Nanobody design against a Campylobacter DUF3310 protein

The nanobody covers a mostly helical surface of a DUF3310 domain-containing protein from Campylobacter, where hydrophobic side chains lie among charged and polar ones. All structures and binding outcomes here are computational estimates, and none has been measured.

Target sequence: MSIDYINKPPHYQAFGFESIKMVNIIVKEITWNGCVAAYVFNAIKYCIRAKYKNNFNQDKEKALFYIKAIIKEYEKNKNKSIKNTYKFEDIIKIENYLQRIAEKDKKLSKILKEIINENFLLAQQLIKKY

Starting nanobody: QVQLVETGGGSVQAGDSLTLSCAASERGIFNHAIGWYRQVPGKEREPVAALAVLDERRNYADSVEGRFTISRDNAKNTMYLRMSSLKPEDTAVYYCAAHVSVGWDSIRTYWGQGTQVTVSS

Residues are numbered sequentially along each chain, without an antibody numbering scheme. At the start, the binder's CDR2 lies along target Phe88, Ile91, Glu95, Leu98 and Lys113, and CDR1 reaches target Gln99. CDR3 covers target Ile92 and Asn96 and sets its Trp104 against target Phe15, Glu18, Tyr97, Arg100 and Ile101.

Trial 1. Changing arginine 58 to threonine in CDR2 leaves computed binding about the same. Neither side chain keeps a steady contact with the target, which probably explains the indifference. The starting design remains the current lead.

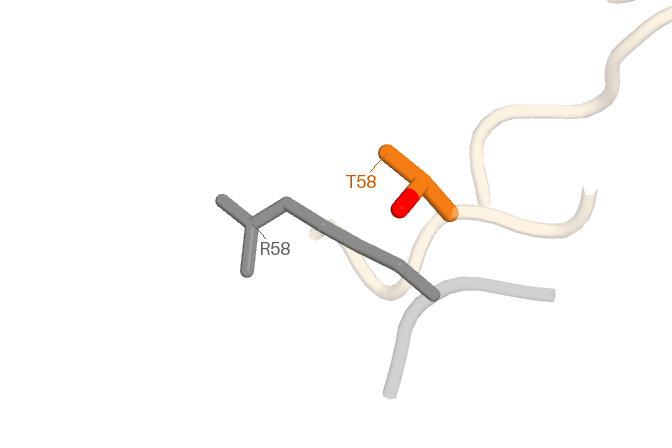
Arginine 58 to threonine, with the old side chain gray and the new one orange; target residues, blue in these close-ups, are too distant to be drawn here. These views use one predicted model apiece and draw its polar contacts as dashes; a bond that most other predictions lack is treated as absent in the text.

Trial 2. Leucine 54 to alanine in CDR2, with threonine 109 to aspartate in CDR3, is disfavored by the calculation. Binder Leu54 rests against target Leu98 and Lys113, and its backbone hydrogen-bonds to Glu95 and Lys113, while binder Thr109 has no steady contact. The variant cannot be placed reliably on the target. Lost hydrophobic cover may contribute, but so may the added charge.

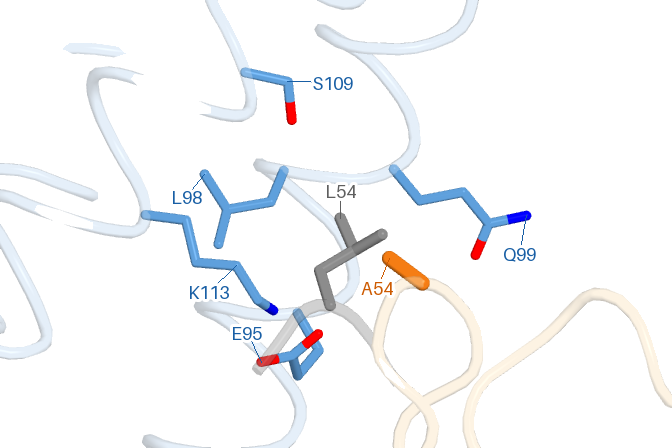
Leucine 54 to alanine, with target Glu95, Leu98, Gln99 and Lys113.

Trial 3. With leucine 54 to isoleucine and arginine 57 to glutamine, both in CDR2, predicted binding is weaker. Isoleucine keeps the hydrophobic character beside target Leu98 but branches closer to the backbone, and glutamine removes a positive charge near target Lys83. Both look mild, yet no dependable bound structure emerges, and the contacts do not say why.

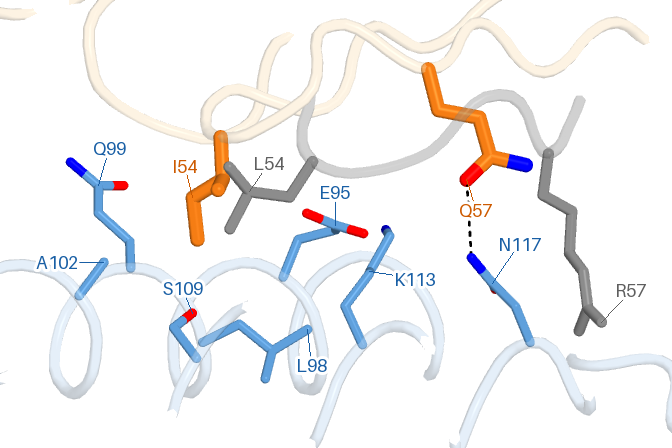
Leucine 54 to isoleucine and arginine 57 to glutamine, with target Glu95, Leu98, Lys113 and Asn117.

Trial 4. Histidine 32 to leucine in CDR1 and histidine 99 to phenylalanine in CDR3 make the design far more likely to bind, by the model. Binder His32 only grazes target Gln99, whereas Leu32 fits against Glu95, Asn96 and Gln99. Binder Phe99 keeps the contact with target Ile92, now through a nonpolar ring. Binder Ser101 gains a hydrogen bond to target Arg100, although the backbone at binder positions 53 and 54 loses its bonds to target Glu95. Better hydrophobic packing is a plausible reason, with the credit belonging to the pair. This becomes the current lead.

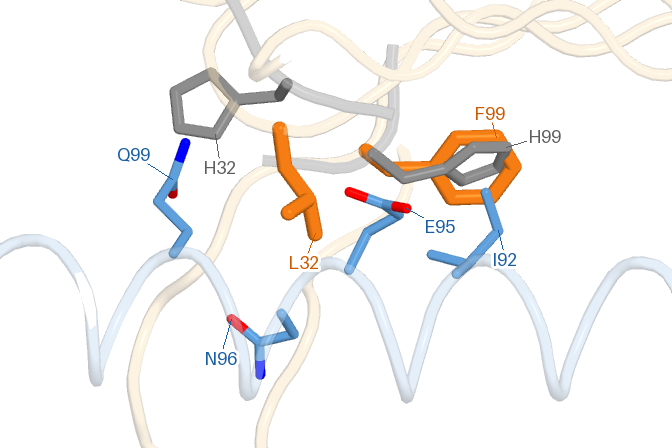
Histidine 32 to leucine and histidine 99 to phenylalanine, with target Ile92, Glu95, Asn96 and Gln99.

Trial 5. When aspartate 105 to arginine is made in CDR3, computed binding goes down. Binder Asp105 forms a salt bridge with target Lys21 and a hydrogen bond to Tyr97, while sitting near the like charge of Glu18. Arginine pairs with Glu18 instead, but brings a positive charge next to Lys21 and loses the Tyr97 bond. The salt bridge from binder Asp55 to target Lys113 also disappears. Exchanging charge partners apparently does not repay these losses.

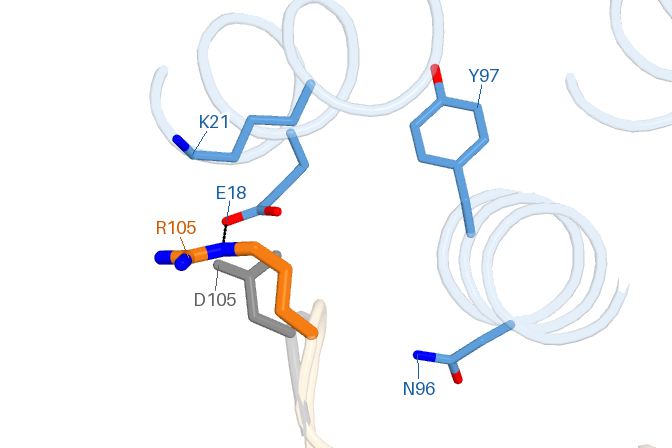
Aspartate 105 to arginine, with target Glu18, Lys21 and Tyr97.

Trial 6. Leucine 54 to aspartate in CDR2, with isoleucine 107 to leucine in CDR3, is computed to be strongly unfavorable. Binder Asp54 forms a salt bridge with target Lys113, but gives up Leu98 and approaches the negative Glu95. Binder Leu107 keeps target Ile92 and Asn96 and loses Lys93. Hydrogen bonds from binder Asn31 to target Gln99 and from binder Ser101 to target Arg100 vanish too. An acid beside Glu95 is a likely cost, though it is not tested alone.

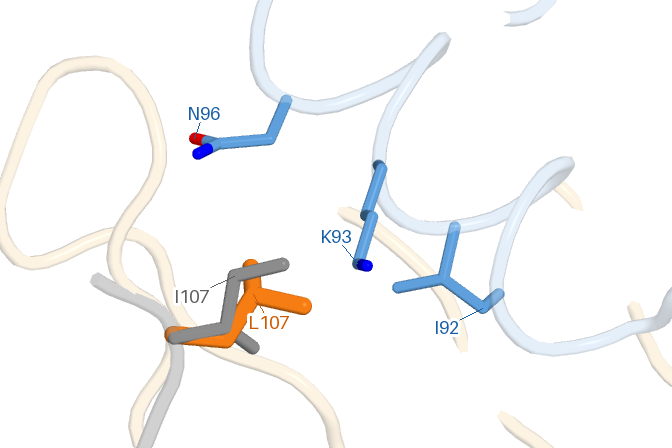
Isoleucine 107 to leucine, with target Ile92, Lys93 and Asn96.

Trial 7. Alanine 33 to isoleucine in CDR1 and phenylalanine 99 to arginine in CDR3 leave predicted binding much weaker. In the current lead, binder Ala33 just brushes target Ile92 and binder Phe99 lies against it. The variant has no trustworthy placement, so crowding or a charge against this hydrophobic residue can only be suspected.

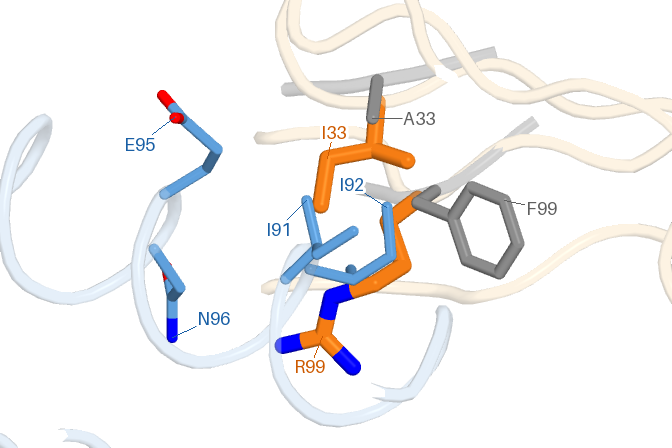
Alanine 33 to isoleucine and phenylalanine 99 to arginine, laid onto the earlier design's pose, with target Ile91, Ile92, Glu95 and Asn96.

Trial 8. Serine 101 to leucine and aspartate 105 to glycine, both in CDR3, are heavily disfavored by the calculation. Binder Ser101 hydrogen-bonds to target Asn96 and Arg100, and binder Asp105 engages target Lys21 and Tyr97. Neither new side chain can make those bonds, which may be why the model finds no convincing complex.

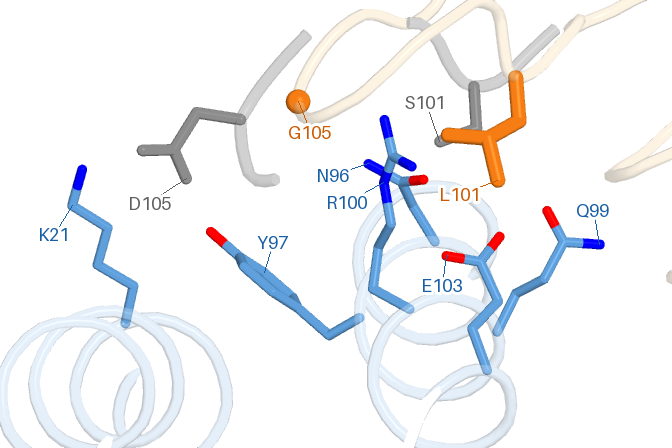
Serine 101 to leucine and aspartate 105 to glycine, laid onto the earlier design's pose, with target Lys21, Asn96, Tyr97 and Arg100.

Trial 9. With alanine 50 to isoleucine in CDR2, computed binding goes up. Binder Ala50 touches only target Phe88, while isoleucine reaches both Phe88 and Ile92. The larger side chain probably fills spare room on this hydrophobic patch, outweighing the lost contact between binder Ile107 and target Lys93. The substitution joins the current lead.

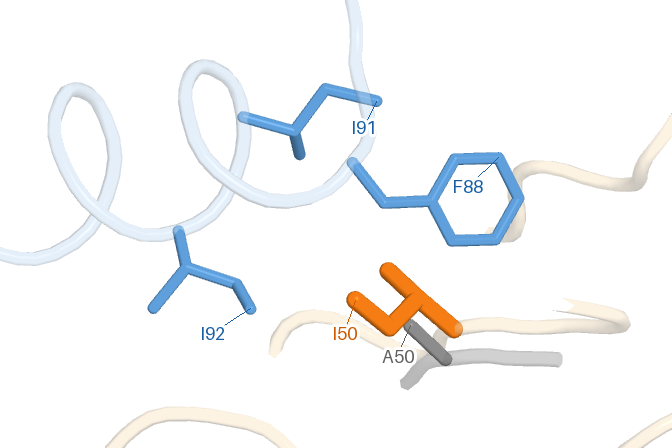
Alanine 50 to isoleucine, with target Phe88, Ile91 and Ile92.

Trial 10. Aspartate 105 to asparagine in CDR3 makes no real difference to predicted binding. The amide gives up the salt bridge with target Lys21, but keeps the Tyr97 hydrogen bond and replaces the repulsion from Glu18 with another hydrogen bond. Read alongside the arginine variant, this suggests that a short side chain bonded to Tyr97 matters more than charge. The current lead keeps Asp105.

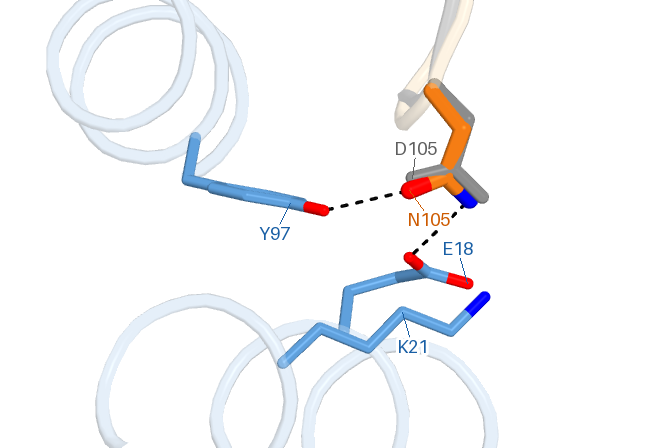
Aspartate 105 to asparagine, with target Glu18, Lys21 and Tyr97.

Trial 11. Asparagine 59 to serine in CDR2, with serine 101 to phenylalanine in CDR3, is far less likely to bind, by the model. Binder Asn59 lies against target Ile91, and a ring at binder position 101 cannot reproduce serine's bonds to target Asn96 and Arg100. How the variant would sit is unresolved. As in trial 8, a bulky replacement for Ser101 is suspect, but again it comes with a second substitution.

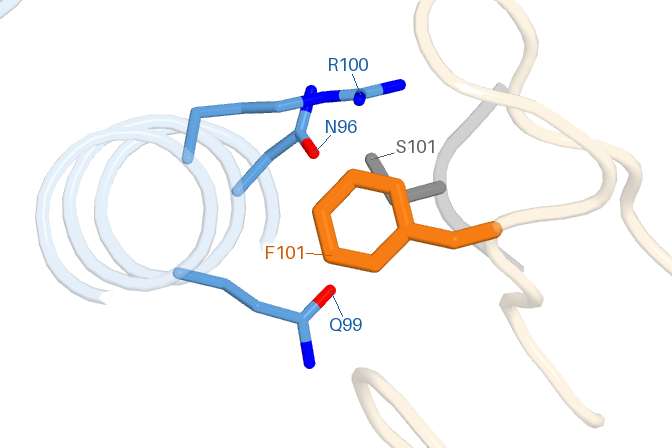
Serine 101 to phenylalanine, laid onto the earlier design's pose, with target Asn96, Gln99 and Arg100.

Trial 12. Phenylalanine 99 to serine in CDR3 is computed to be unfavorable. Serine hardly reaches target Ile92, which the ring covers, and binder Leu54 loses target Leu98. New contacts from binder Ile50 to target Ile91 and from binder Ile107 to target Lys93 do not compensate. This single substitution supports the value of a large nonpolar side chain over Ile92.

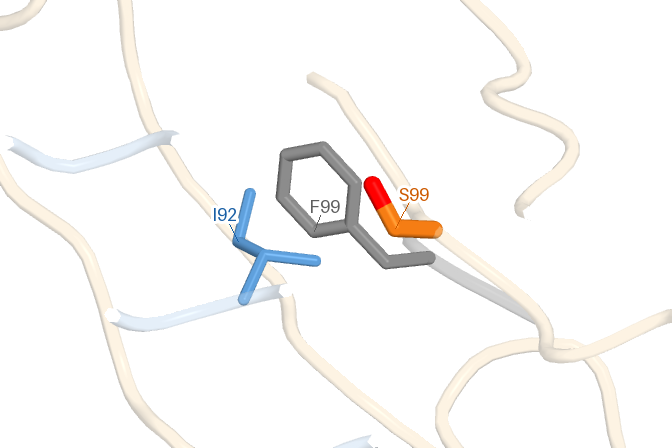
Phenylalanine 99 to serine, with target Ile92.

Trial 13. After asparagine 31 to glycine and leucine 32 to histidine in CDR1, computed binding goes down. Binder position 31 loses its backbone hydrogen bond to target Gln99. Binder His32 makes its own bond to Gln99 but gives up leucine's fit along Glu95 and Asn96. The nanobody shifts, gaining some contacts with target Glu95 and losing its hold on Leu98. The result fits a preference for Leu32, although the flexible glycine may share responsibility.

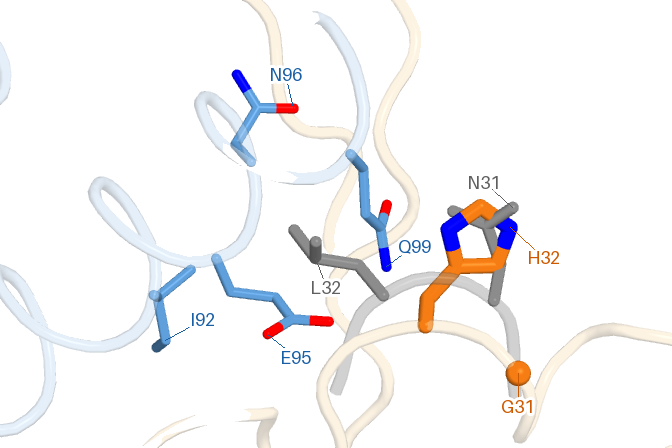
Asparagine 31 to glycine and leucine 32 to histidine, with target Ile92, Glu95, Asn96 and Gln99.

Trial 14. Isoleucine 50 to threonine and asparagine 59 to glutamate, both in CDR2, send computed binding sharply down. Binder Thr50 keeps target Phe88 but loses Ile92, and binder Glu59 leaves target Ile91 for faint contact with Tyr86 and Phe88. The nanobody moves, bringing its Ala33 onto target Phe88 and Ile92 and taking its framework Pro47 off Phe88. Added polarity probably suits this hydrophobic patch poorly.

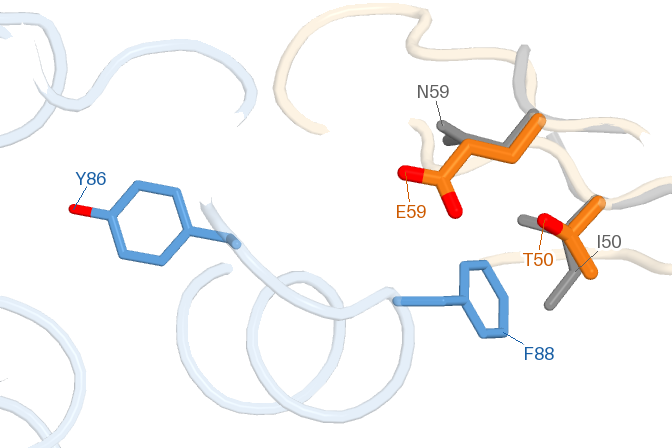
Isoleucine 50 to threonine and asparagine 59 to glutamate, with the old binder laid onto the new pose beside target Tyr86 and Phe88.

Trial 15. Leucine 54 to alanine with aspartate 55 to leucine, both in CDR2, is favored by the calculation. Binder Asp55 pairs with target Lys113 but sits near the like-charged Glu95. Leu55 removes that repulsion, nestles against target Glu95, Leu98, Lys113 and Ile116, and makes backbone hydrogen bonds to Glu95 and Asn117. Binder Ala54 touches target Gln99, the backbone at positions 53 and 54 bonds to target Glu95 again, and binder Glu56 takes over the Lys113 salt bridge. Alanine 54 also appears in the disfavored trial 2, so it may be acceptable here because Leu55 now covers target Leu98. Both substitutions enter the current lead.

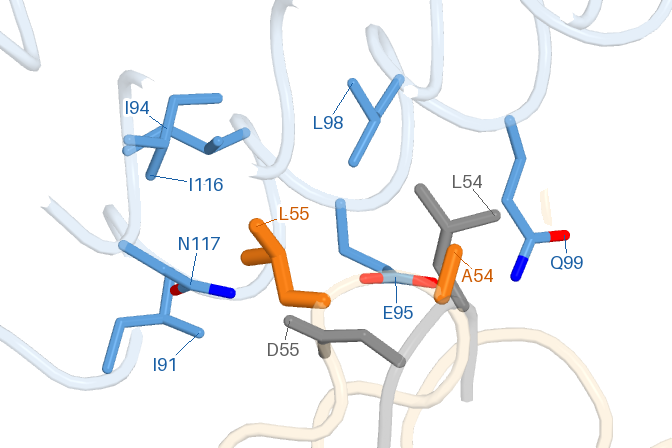
Leucine 54 to alanine and aspartate 55 to leucine, with the old binder laid onto the new pose beside target Glu95, Leu98, Gln99, Ile116 and Asn117.

Trial 16. Isoleucine 50 to glutamate in CDR2, with isoleucine 107 to histidine in CDR3, gives weaker predicted binding. Binder Glu50 retains target Phe88 but loses Ile92, and binder His107 retains target Ile92 but loses Asn96. The binder's Ala33 and Phe99 pick up target Phe88 as its Pro47 lets go, and its Asn31 and Leu32 both lose target Gln99. Polar groups on the hydrophobic patch are again a plausible cause.

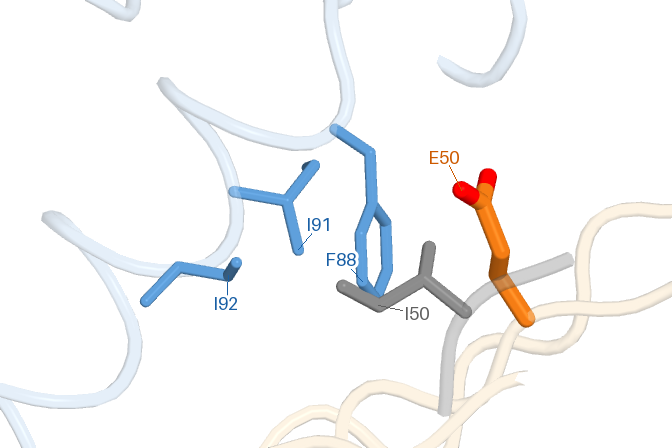
Isoleucine 50 to glutamate, with target Phe88, Ile91 and Ile92.

The best design overall comes from trial 15 and carries Leu32, Ile50, Ala54, Leu55 and Phe99. Its interface is modelled with confidence, and its predicted binding is much stronger than that of the start.

Final nanobody: QVQLVETGGGSVQAGDSLTLSCAASERGIFNLAIGWYRQVPGKEREPVAILAVALERRNYADSVEGRFTISRDNAKNTMYLRMSSLKPEDTAVYYCAAFVSVGWDSIRTYWGQGTQVTVSS

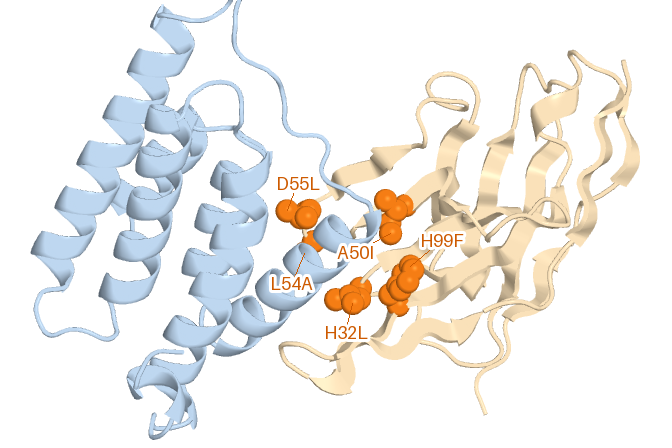
The whole final complex, with the target pale blue, the binder pale orange and the side chains that differ from the start as orange spheres.

The predictions favor hydrophobic cover over target Phe88 and Ile92, supplied by binder Ile50, Phe99 and Ile107, with Pro47 and Asn59 alongside. They also favor leucine at binder position 32 along the helix bearing target Glu95, Asn96 and Gln99, and a CDR2 leucine over target Leu98, best placed at 55 with alanine at 54.

In CDR3, the favored designs keep a small hydrogen-bonding Ser101 toward target Asn96 and Arg100, and aspartate or asparagine at 105 toward target Tyr97. Binder Trp104 makes broad contact but is never varied, so its contribution is untested. The calculations argue against polar or charged replacements at binder positions 50 and 99, acids at 54 and 55 beside target Glu95, bulk at 101 and arginine at 105, although much of that evidence comes from paired substitutions.